The target, a universal stress protein from Listeriaceae, poses a problem of mixed chemistry. Its site spans helices, strands and loops, where acidic and basic side chains lie among leucines and a valine. A binder has to accommodate charges, hydrophobic patches and exposed backbone together.

The structures here are models, so every effect on binding is a prediction, not a measurement.

Target sequence: MNQIFLASDGSPNALNATKEVIKLGAGFSEMQVTVITVIDTSEIKSAALDLKLDKDLLRLKHLKKIENTLGLLREADISHQVEILQGDPAERISQYISEHPADMLVLGSRGLNTIQEIVLGSVSHKLIKQADCPVLVVKR

Starting antibody Fv: VH: EVKLVESGGDLVKPGGSLKLSCAASGFTFSSYTMSWVRQTPDKRLEWVATIYKGGGIIYYPDSVKGRFTISRDNAKNTLYLQIDSLKSEDTAIYFCARLEGGTVMAYWGQGTSVTVSS VL: DIVMTQSPATLSVTPGDRVSLSCRASQTIINLVHWYQQKSHESPRLLIKFANTLESGIPSRFSGSGSGSDFTLSINSVEPEDVGVYYCQNDFNQRFTFGGGTKLEIK

A model of the two together, with the target as the first chain:
């Protein structure tokens, strides 16, 4: 088990998923983690309507949201990198997985907002159906 | 006392190859991520390779990818850098560094000098 | 890759002066910046990690600040032994890049 994708929006459930990935690392000596976060299409559209689309501010906002995820991985001495995607979360994550091999995708059961109902909605169903790898959904 | 001692720097011709070594002592070598960083004559610092403690996770910048190979022998407490297809821009002092938390270069060796000249 | 830009290139000061060295990242890197000192004929030495955390054994006259893309190394009261070159380093996504350095001199 060498490559883990961890979808995170920085929510408490995403932090629980991060902790589970760290536990997996105790059983796999050379594990790498790609932390995937998505800037939602609605957020991009809203910023453009305000006539103040600042990609650096959106980037900073999302990096700050996952700062605790990254901190936990660093404290556990787990090799990791961040991928910041833009668009529909389910579609962009599915596309990324299809383009990049992984041993497992790890998700939290729910995100910060109700739009990202990965466990309960079409987003999670699409990811489970389309991923070419095992999917681990961490509930708590 | 943490000690890192680089060796193997030399005067070489373009297109040649060179293997650098870094002997580690004073700590458990196999528990630490290690990097090579070079300092060019204009005093710029450039990271050139990282290898994680187990030896299977490796990173390179694009500028050296395909020509540089980092490796380690945890039984001999030694870090290596193989440099192939040497170019004039590879002229530098090469340092090995021990990383804290996989990212922070907390300890550095004294460096070994590589000169690439016709 | 993320470009780290340091200013000024050279800073000439009198002992006792308070100084600030600037480092700017071409992209936001949160607090993932580290500062090093290199004295003449020596290897670099870690001073500050994660923008503002002082490394053990480093004098308290050194401090770091900043978040996002703009970072500052401060020396509250410069001492003669502080002569050297100071580098900032980005550690985002394990693709480490260094600034061009700021040379600190005593008049």
């Amino acid at each position: 088990m060498n490559q883990i994708f961890l979808a995170s929006d920085g929510s408490p459930n995403a932090l629980n998923a991060t902790k589970e990935v760290i536990k997996l690392g105790a059983g796999f000596s050379e594990m790498q983690v790609t932390v995937i976060t998505v800037i939602d299409t609605s957020e991009i559209k809203s910023a453009a309507l305000d006539l103040k689309l600042d990609k650096d501010l959106l980037r900073l906002k999302h990096l700050k949201k996952i700062e605790n995820t990254l901190g936990l991985l660093r404290e556990a001495d787990i090799s990791h990198q961040v991928e910041i995607l833009q668009g529909d979360p389910a579609e962009r994550i599915s596309q990324y997985i299809s383009e990049h091999p992984a041993d497992m995708l790890v998700l939290g059961s729910r995100g910060l907002n109700t739009i990202q109902e990965i466990v309960l909605g079409s987003v999670s169903h699409k990811l489970i159906k389309q991923a070419d790898c095992p999917v681990l959904v961490v509930k708590r | 006392e943490v000690k890192l001692v680089e060796s193997g720097g030399d005067l070489v011709k373009p297109g040649g190859s060179l293997k650098l070594s870094c002997a580690a002592s004073g700590f458990t070598f196999s528990s630490y991520t290690m990097s090579w960083v070079r300092q060019t004559p204009d005093k710029r610092l450039e990271w050139v390779a990282t290898i994680y403690k187990g030896g299977g996770i490796i990173y390179y910048p694009d500028s050296v990818k395909g020509r540089f190979t980092i490796s380690r022998d945890n039984a001999k407490n030694t870090l290596y850098l193989q440099i192939d297809s040497l170019k004039s821009e590879d002229t530098a002092i090469y340092f090995c560094a021990r990383l804290e938390g996989g990212t922070v270069m907390a300890y550095w060796g004294q460096g070994t000098s590589v000169t690439v000249s016709s | 890759d993320i470009v780290m830009t340091q200013s000024p290139a050279t800073l000439s000061v009198t002992p006792g002066d308070r100084v600030s060295l600037s480092c700017r990242a071409s992209q936001t890197i949160i607090n993932l910046v580290h500062w090093y000192q290199q004295k003449s004929h020596e290897s670099p030495r870690l001073l500050i990690k994660f923008a503002n955390t002082l490394e053990s054994g480093i004098p308290s006259r050194f401090s770091g600040s900043g978040s996002g893309s703009d970072f500052t190394l401060s020396i509250n009261s410069v001492e003669p032994e502080d002569v050297g070159v100071y580098y900032c380093q980005n550690d985002f996504n394990q693709r480490f890049t260094f600034g061009g350095g700021t040379k600190l001199e005593i008049k």

Residues are numbered sequentially along each chain, not by an antibody scheme.

## Step 1: Heavy-chain 57, light-chain 32

Problem: Heavy-chain Ile57, in CDR-H2, packs against target Glu30 and Gln32 and hydrogen-bonds to Glu30 through its backbone. Light-chain Leu32, in CDR-L1, grazes target Arg74. Is binding lost with arginine in place of Ile57 and histidine in place of Leu32?

Solution: Yes, predicted binding declines sharply. The model finds no reliable pose, and either replacement could be responsible.

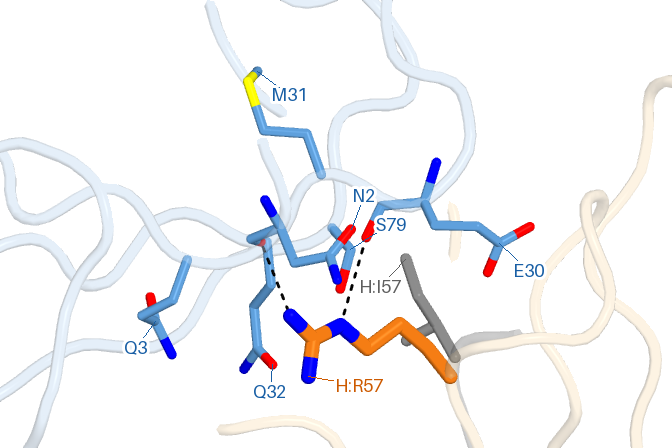
Arginine in place of heavy-chain Ile57 near target Glu30, Gln32 and Ser79, with the old side chain gray, the new one orange and target residues blue. In every panel, a dashed line is a polar contact in that particular model; the discussion ignores those that don't recur across predictions.

## Step 2: Light-chain 28

Problem: Light-chain Thr28, in CDR-L1, rests against target Leu60 and makes a backbone hydrogen bond to target Arg59. Is binding lower or higher with isoleucine in its place?

Solution: Higher, by prediction, and this becomes the working design. Isoleucine keeps the hydrogen bond and packs against target Asp56, Arg59 and Leu60, while light-chain Ile30 gains contact with target Lys64. The larger nonpolar side chain probably covers this helix face better.

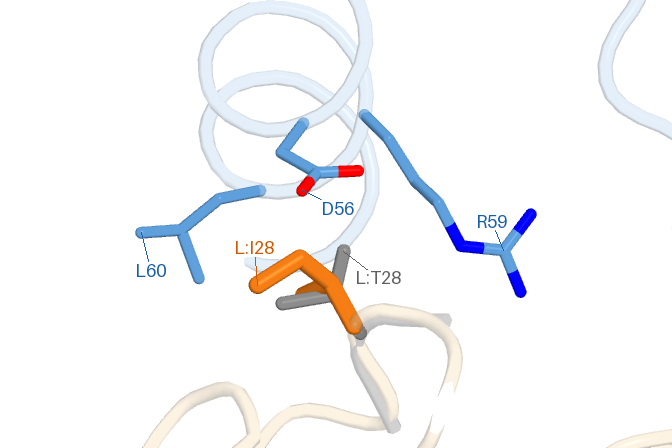
Isoleucine in place of light-chain Thr28, with target Asp56, Arg59 and Leu60.

## Step 3: Heavy-chain 55, light-chain 93

Problem: Heavy-chain Gly55 brushes target Glu30. Light-chain Asn93, in CDR-L3, lies against target Gln81 and Val82 and hydrogen-bonds to the Val82 backbone. Is binding enhanced by serine in place of Gly55 and aspartate in place of Asn93?

Solution: No, it is predicted to be greatly diminished, with no dependable pose. Aspartate lacks asparagine's side-chain hydrogen-bond donor, which may matter beside a strand, but serine could also contribute.

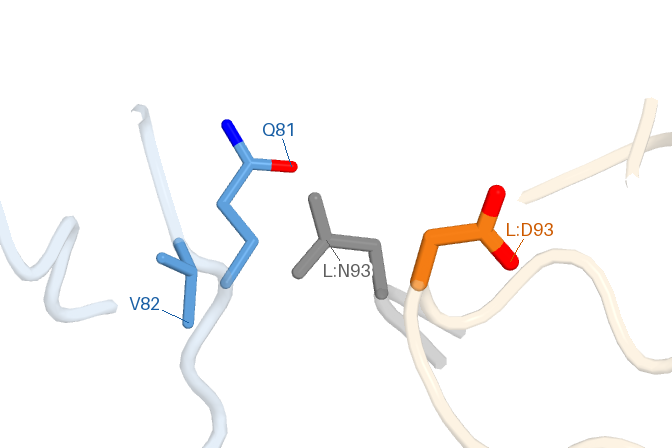
Aspartate in place of light-chain Asn93, overlaid on the earlier design's pose, with target Gln81 and Val82.

## Step 4: Heavy-chain 55, light-chain 32

Problem: Heavy-chain Gly55 and light-chain Leu32 only skim target Glu30 and Arg74, respectively. What verdict would you give glutamate in place of Gly55 and valine in place of Leu32?

Solution: Unfavourable; predicted binding goes down. Both new residues remain marginal to the interface, so the contacts do not explain the decline.

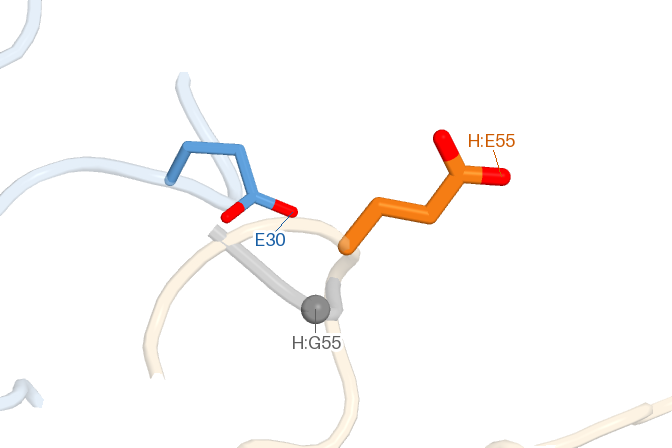
Glutamate in place of heavy-chain Gly55, with target Glu30.

## Step 5: Light-chain 32

Problem: Light-chain Leu32 has only slight contact with target Arg74. Is binding lost with tyrosine in its place?

Solution: Yes, the predicted decline is large, and the antibody cannot be placed with confidence. Leucine may help shape the surrounding loops, though the contacts offer no explanation.

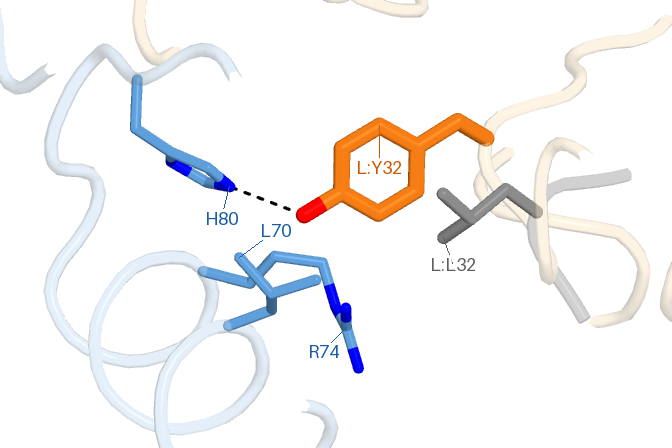
Tyrosine in place of light-chain Leu32, with target Leu70, Arg74 and His80.

## Step 6: Heavy-chain 54 and 55, light-chain 50

Problem: Heavy-chain Gly54 and Gly55 graze target Glu30, and light-chain Phe50, in CDR-L2, packs against target Arg74. Is binding lower or higher with lysine in place of Gly54, histidine in place of Gly55 and aspartate in place of Phe50?

Solution: Much lower, the model predicts, and no credible pose emerges. Offering opposite charges to Glu30 and Arg74 may not repay the loss of flexible glycines and an aromatic ring.

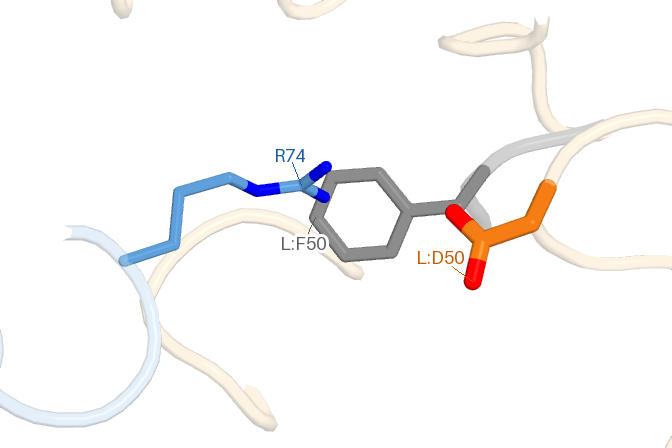
Aspartate in place of light-chain Phe50, with target Arg74.

## Step 7: Heavy-chain 55

Problem: Heavy-chain Gly55 sits just within reach of target Glu30. Is binding enhanced by lysine in its place?

Solution: No, predicted binding is diminished. Lysine lies against Glu30 without forming a salt bridge. Every variant with a side chain here fares worse, suggesting that the loop depends on glycine's backbone freedom.

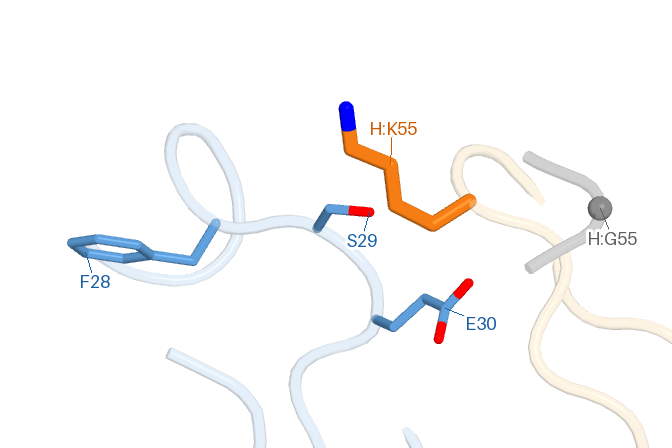
Lysine in place of heavy-chain Gly55, with the old binder overlaid on the new pose, near target Phe28, Ser29 and Glu30.

## Step 8: Heavy-chain 57, light-chain 92

Problem: Heavy-chain Ile57 now contacts target Gln32 and Ser79, and light-chain Phe92, in CDR-L3, contacts target Arg59, Leu63 and Val82. What verdict would you give phenylalanine in place of Ile57 and isoleucine in place of Phe92?

Solution: Strongly unfavourable; predicted binding falls and the pose becomes uncertain. Both positions stay hydrophobic, so shape probably matters at one or both.

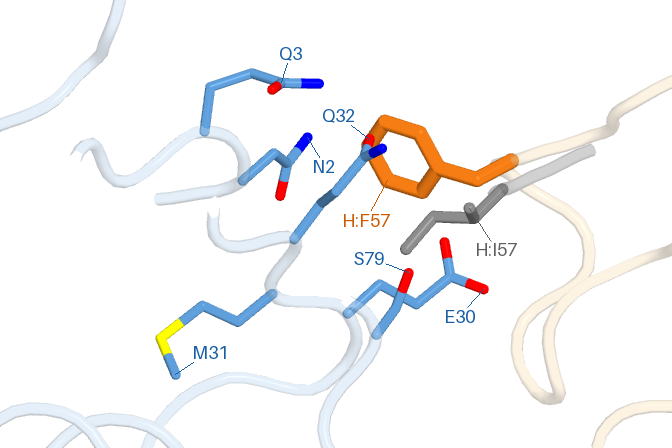
Phenylalanine in place of heavy-chain Ile57, overlaid on the earlier design's pose, near target Glu30, Gln32 and Ser79.

## Step 9: Heavy-chain 54

Problem: Heavy-chain Gly54, in CDR-H2, lightly touches target Glu30. Is binding lost with arginine in its place?

Solution: Yes, predicted binding declines steeply. Arginine packs against target Ser29 and hydrogen-bonds to its backbone, so the new contacts do not account for the loss. A side chain may strain this glycine-rich turn.

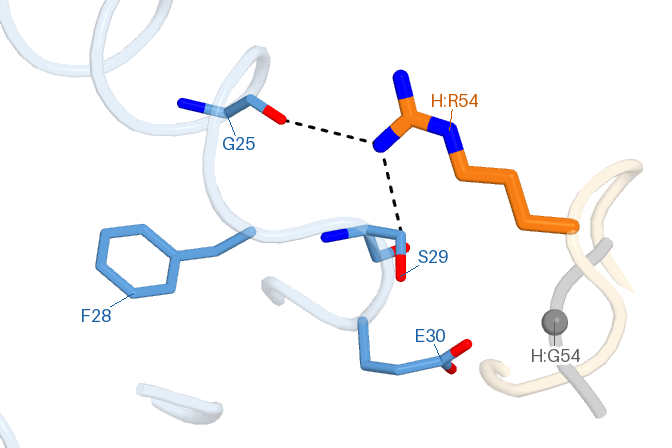
Arginine in place of heavy-chain Gly54, near target Phe28, Ser29 and Glu30.

## Step 10: Heavy-chain 52 and 56, light-chain 27

Problem: Heavy-chain Tyr52 rests on target Ser79, heavy-chain Gly56 makes a backbone hydrogen bond to target Glu30, and light-chain Gln27 hydrogen-bonds to target Arg59. Is binding lower or higher with phenylalanine in place of Tyr52, tyrosine in place of Gly56 and methionine in place of Gln27?

Solution: Predicted binding is higher, and all three enter the working design. Phe52 still meets Ser79, Tyr56 adds packing against Glu30 while keeping the backbone bond, and Met27 trades its hydrogen bond for packing against Arg59. Heavy-chain Ile57 regains its backbone bond to Glu30. Covering the carbon stems of charged residues may help, but no replacement can be credited alone.

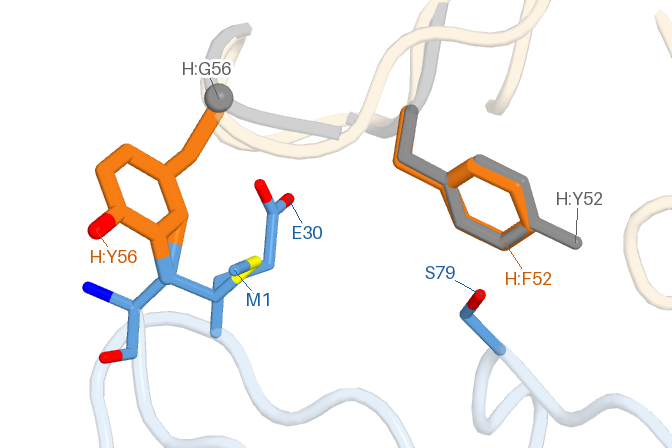
Phenylalanine in place of heavy-chain Tyr52 and tyrosine in place of heavy-chain Gly56, with target Met1, Glu30 and Ser79.

## Step 11: Heavy-chain 52 and 56, light-chain 50

Problem: Heavy-chain Phe52 contacts target Ser79, heavy-chain Tyr56 packs and hydrogen-bonds at target Glu30, and light-chain Phe50 contacts target Arg74. Is binding enhanced by arginine in place of Phe52, phenylalanine in place of Tyr56 and tyrosine in place of Phe50?

Solution: No, predicted binding is essentially unaltered, and the working design stands. All three keep their packing, and Arg52 adds a salt bridge to target Asp77 and a hydrogen bond to its backbone. However, heavy-chain positions 54, 56 and 57 lose their backbone bonds to Glu30, perhaps cancelling the gain.

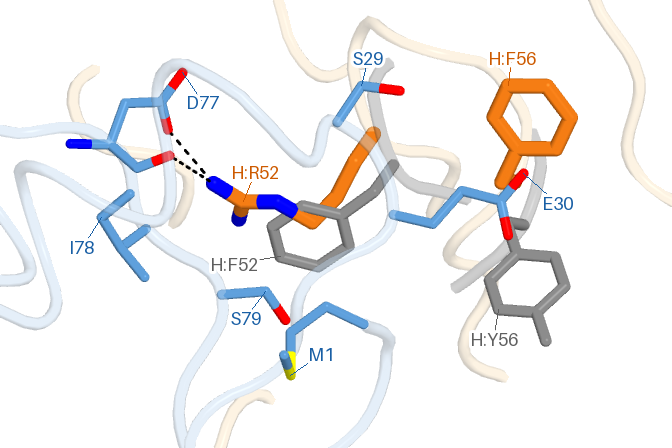
Arginine in place of heavy-chain Phe52 and phenylalanine in place of heavy-chain Tyr56, near target Glu30, Asp77 and Ser79.

## Step 12: Light-chain 92

Problem: Light-chain Phe92 packs against target Leu63. What verdict would you give tryptophan in its place?

Solution: Very unfavourable; predicted binding goes far down. Tryptophan reaches target Leu63, Val82 and Ile84, but light-chain Met27 loses contact with target Arg59. The larger ring may displace the neighbouring loop.

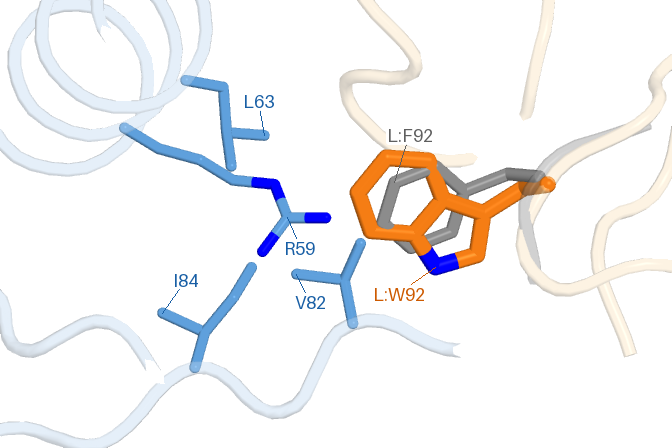
Tryptophan in place of light-chain Phe92, with target Arg59, Leu63, Val82 and Ile84.

## Step 13: Heavy-chain 54, 56 and 101

Problem: Heavy-chain Gly54 and Tyr56 make backbone hydrogen bonds to target Glu30, which Tyr56 also packs against. Heavy-chain Gly101, in CDR-H3, skims target Arg74 and Asp77. Is binding lost with lysine in place of Gly54, valine in place of Tyr56 and aspartate in place of Gly101?

Solution: Yes, predicted binding drops heavily, leaving no trustworthy pose. Losing Gly54 is a plausible cause given step 9, though the other replacements may share the blame.

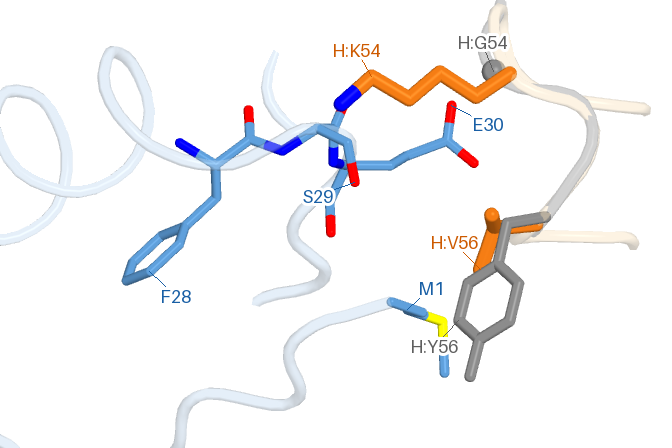
Valine in place of heavy-chain Tyr56 and lysine in place of heavy-chain Gly54, overlaid on the earlier design's pose, near target Met1, Ser29 and Glu30.

## Step 14: Heavy-chain 101, light-chain 27

Problem: Heavy-chain Gly101 hardly reaches target Arg74 and Asp77, while light-chain Met27 lies against target Arg59. Is binding lower or higher with lysine in place of Gly101 and leucine in place of Met27?

Solution: Higher in the model, and both join the working design. Lys101 packs against target Arg74 and Glu75 and hydrogen-bonds to the Glu75 backbone, while Leu27 stays on Arg59. Heavy-chain Thr103 now meets Arg74, and heavy-chain Tyr59 hydrogen-bonds to target Gln32. Lysine's reach and charge plausibly suit this acidic helix end, but its contribution is not isolated.

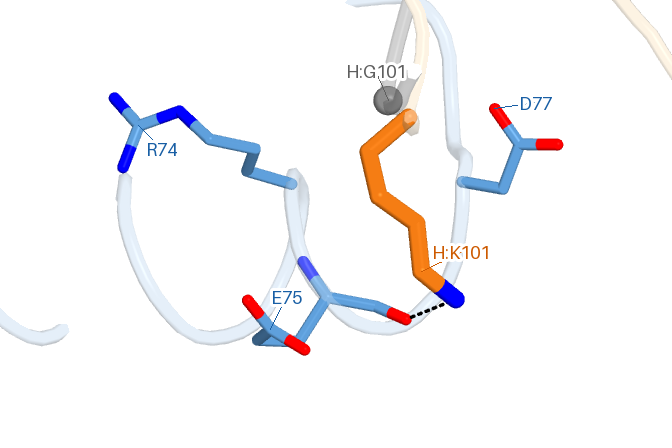
Lysine in place of heavy-chain Gly101, with target Arg74, Glu75 and Asp77.

## Step 15: Heavy-chain 56 and 103, light-chain 32

Problem: Heavy-chain Tyr56 packs and hydrogen-bonds at target Glu30. Heavy-chain Thr103 rests on target Arg74, which light-chain Leu32 grazes. Is binding enhanced by glycine in place of Tyr56, lysine in place of Thr103 and tyrosine in place of Leu32?

Solution: No, it is predicted to be diminished. Gly56 keeps only the backbone bond, Lys103 brings a like charge against Arg74, and Tyr32 skims target Leu70 and Arg74. Light-chain Gln94 gains hydrogen bonds to target Ser79 and the His80 backbone. Packing is lost, however, from heavy-chain Tyr59 to target Gln81, heavy-chain Lys101 to Arg74 and light-chain Ile30 to target Lys64, which may outweigh those bonds.

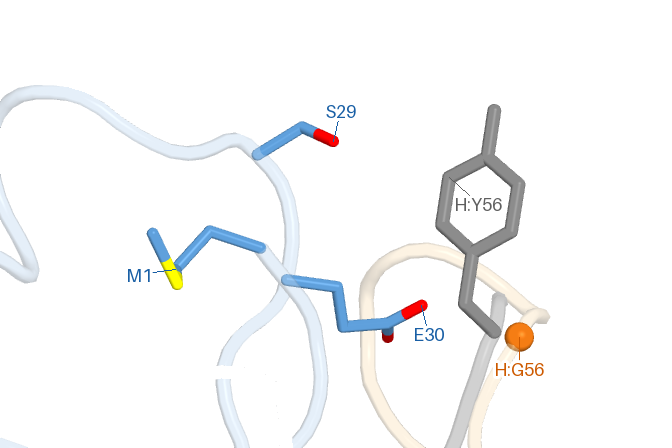
Glycine in place of heavy-chain Tyr56, with target Met1, Ser29 and Glu30.

## Step 16: Heavy-chain 52 and 53, light-chain 50

Problem: Heavy-chain Phe52 contacts target Ser79, heavy-chain Lys53 forms a salt bridge with target Asp77, and light-chain Phe50 contacts target Arg74. What verdict would you give arginine in place of both Phe52 and Lys53, with methionine in place of Phe50?

Solution: Neutral; predicted binding is about flat, so the working design is kept. Both arginines pair with Asp77, Met50 packs against Arg74, and light-chain Asp91 gains a salt bridge to Arg74. Among other shifts, contacts to target Glu67 and Gln81 are lost, so gains and losses may balance.

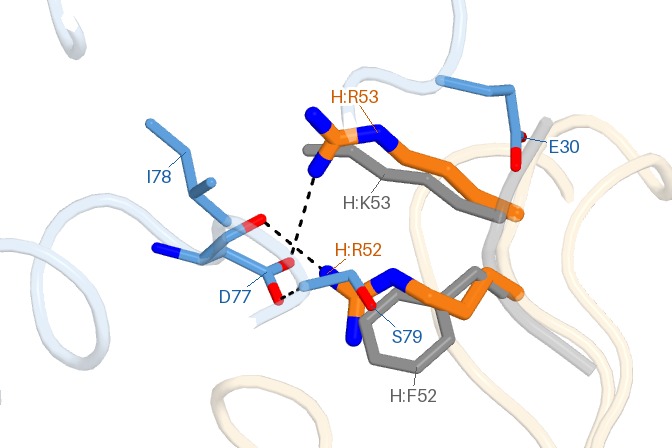
Arginine in place of heavy-chain Phe52 and Lys53, with target Glu30, Asp77, Ile78 and Ser79.

## What the target asks of a binder

The best design comes from step 14 and is predicted to bind far better than the start, in a confidently modelled pose. It carries heavy-chain Phe52, Tyr56 and Lys101 with light-chain Leu27 and Ile28.

Final sequence: VH: EVKLVESGGDLVKPGGSLKLSCAASGFTFSSYTMSWVRQTPDKRLEWVATIFKGGYIIYYPDSVKGRFTISRDNAKNTLYLQIDSLKSEDTAIYFCARLEKGTVMAYWGQGTSVTVSS VL: DIVMTQSPATLSVTPGDRVSLSCRASLIIINLVHWYQQKSHESPRLLIKFANTLESGIPSRFSGSGSGSDFTLSINSVEPEDVGVYYCQNDFNQRFTFGGGTKLEIK

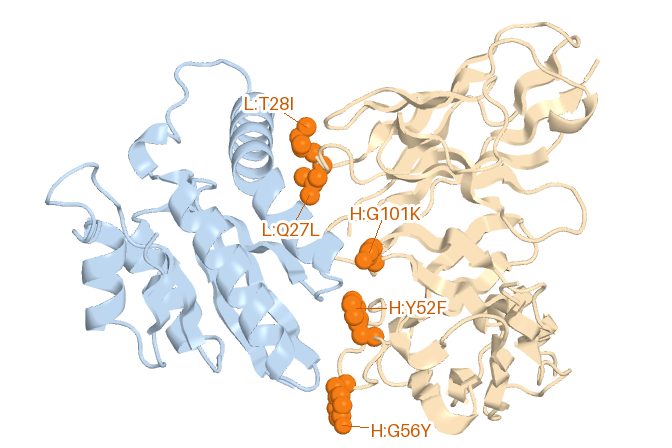
The whole final complex, with the target pale blue, the binder pale orange and side chains that differ from the start as orange spheres.

The predictions favour nonpolar light-chain side chains along the target helix from Asp56 to Glu67: Leu27, Ile28, Ile30 and Phe92. Of the improvements, only Ile28 is tested alone. Light-chain Asn93 supplies hydrogen bonds to the target strand at Gln81 and Val82.

In the heavy chain, they favour backbone hydrogen bonds from Gly54, Tyr56 and Ile57 to target Glu30, with Tyr59 bonding to target Gln32 and Ser79. A basic residue at 53 pairs with target Asp77, and Lys101 reaches target Arg74 and Glu75. Heavy-chain 52 and light-chain 50 appear more tolerant, and extra salt bridges to Asp77 bring no net predicted gain.

The predictions argue against side chains at heavy-chain 54 and 55, and against tryptophan at light-chain 92 or tyrosine at light-chain 32. Replacing heavy-chain Ile57 or light-chain Asn93 also looks risky, although that evidence comes only from combined replacements.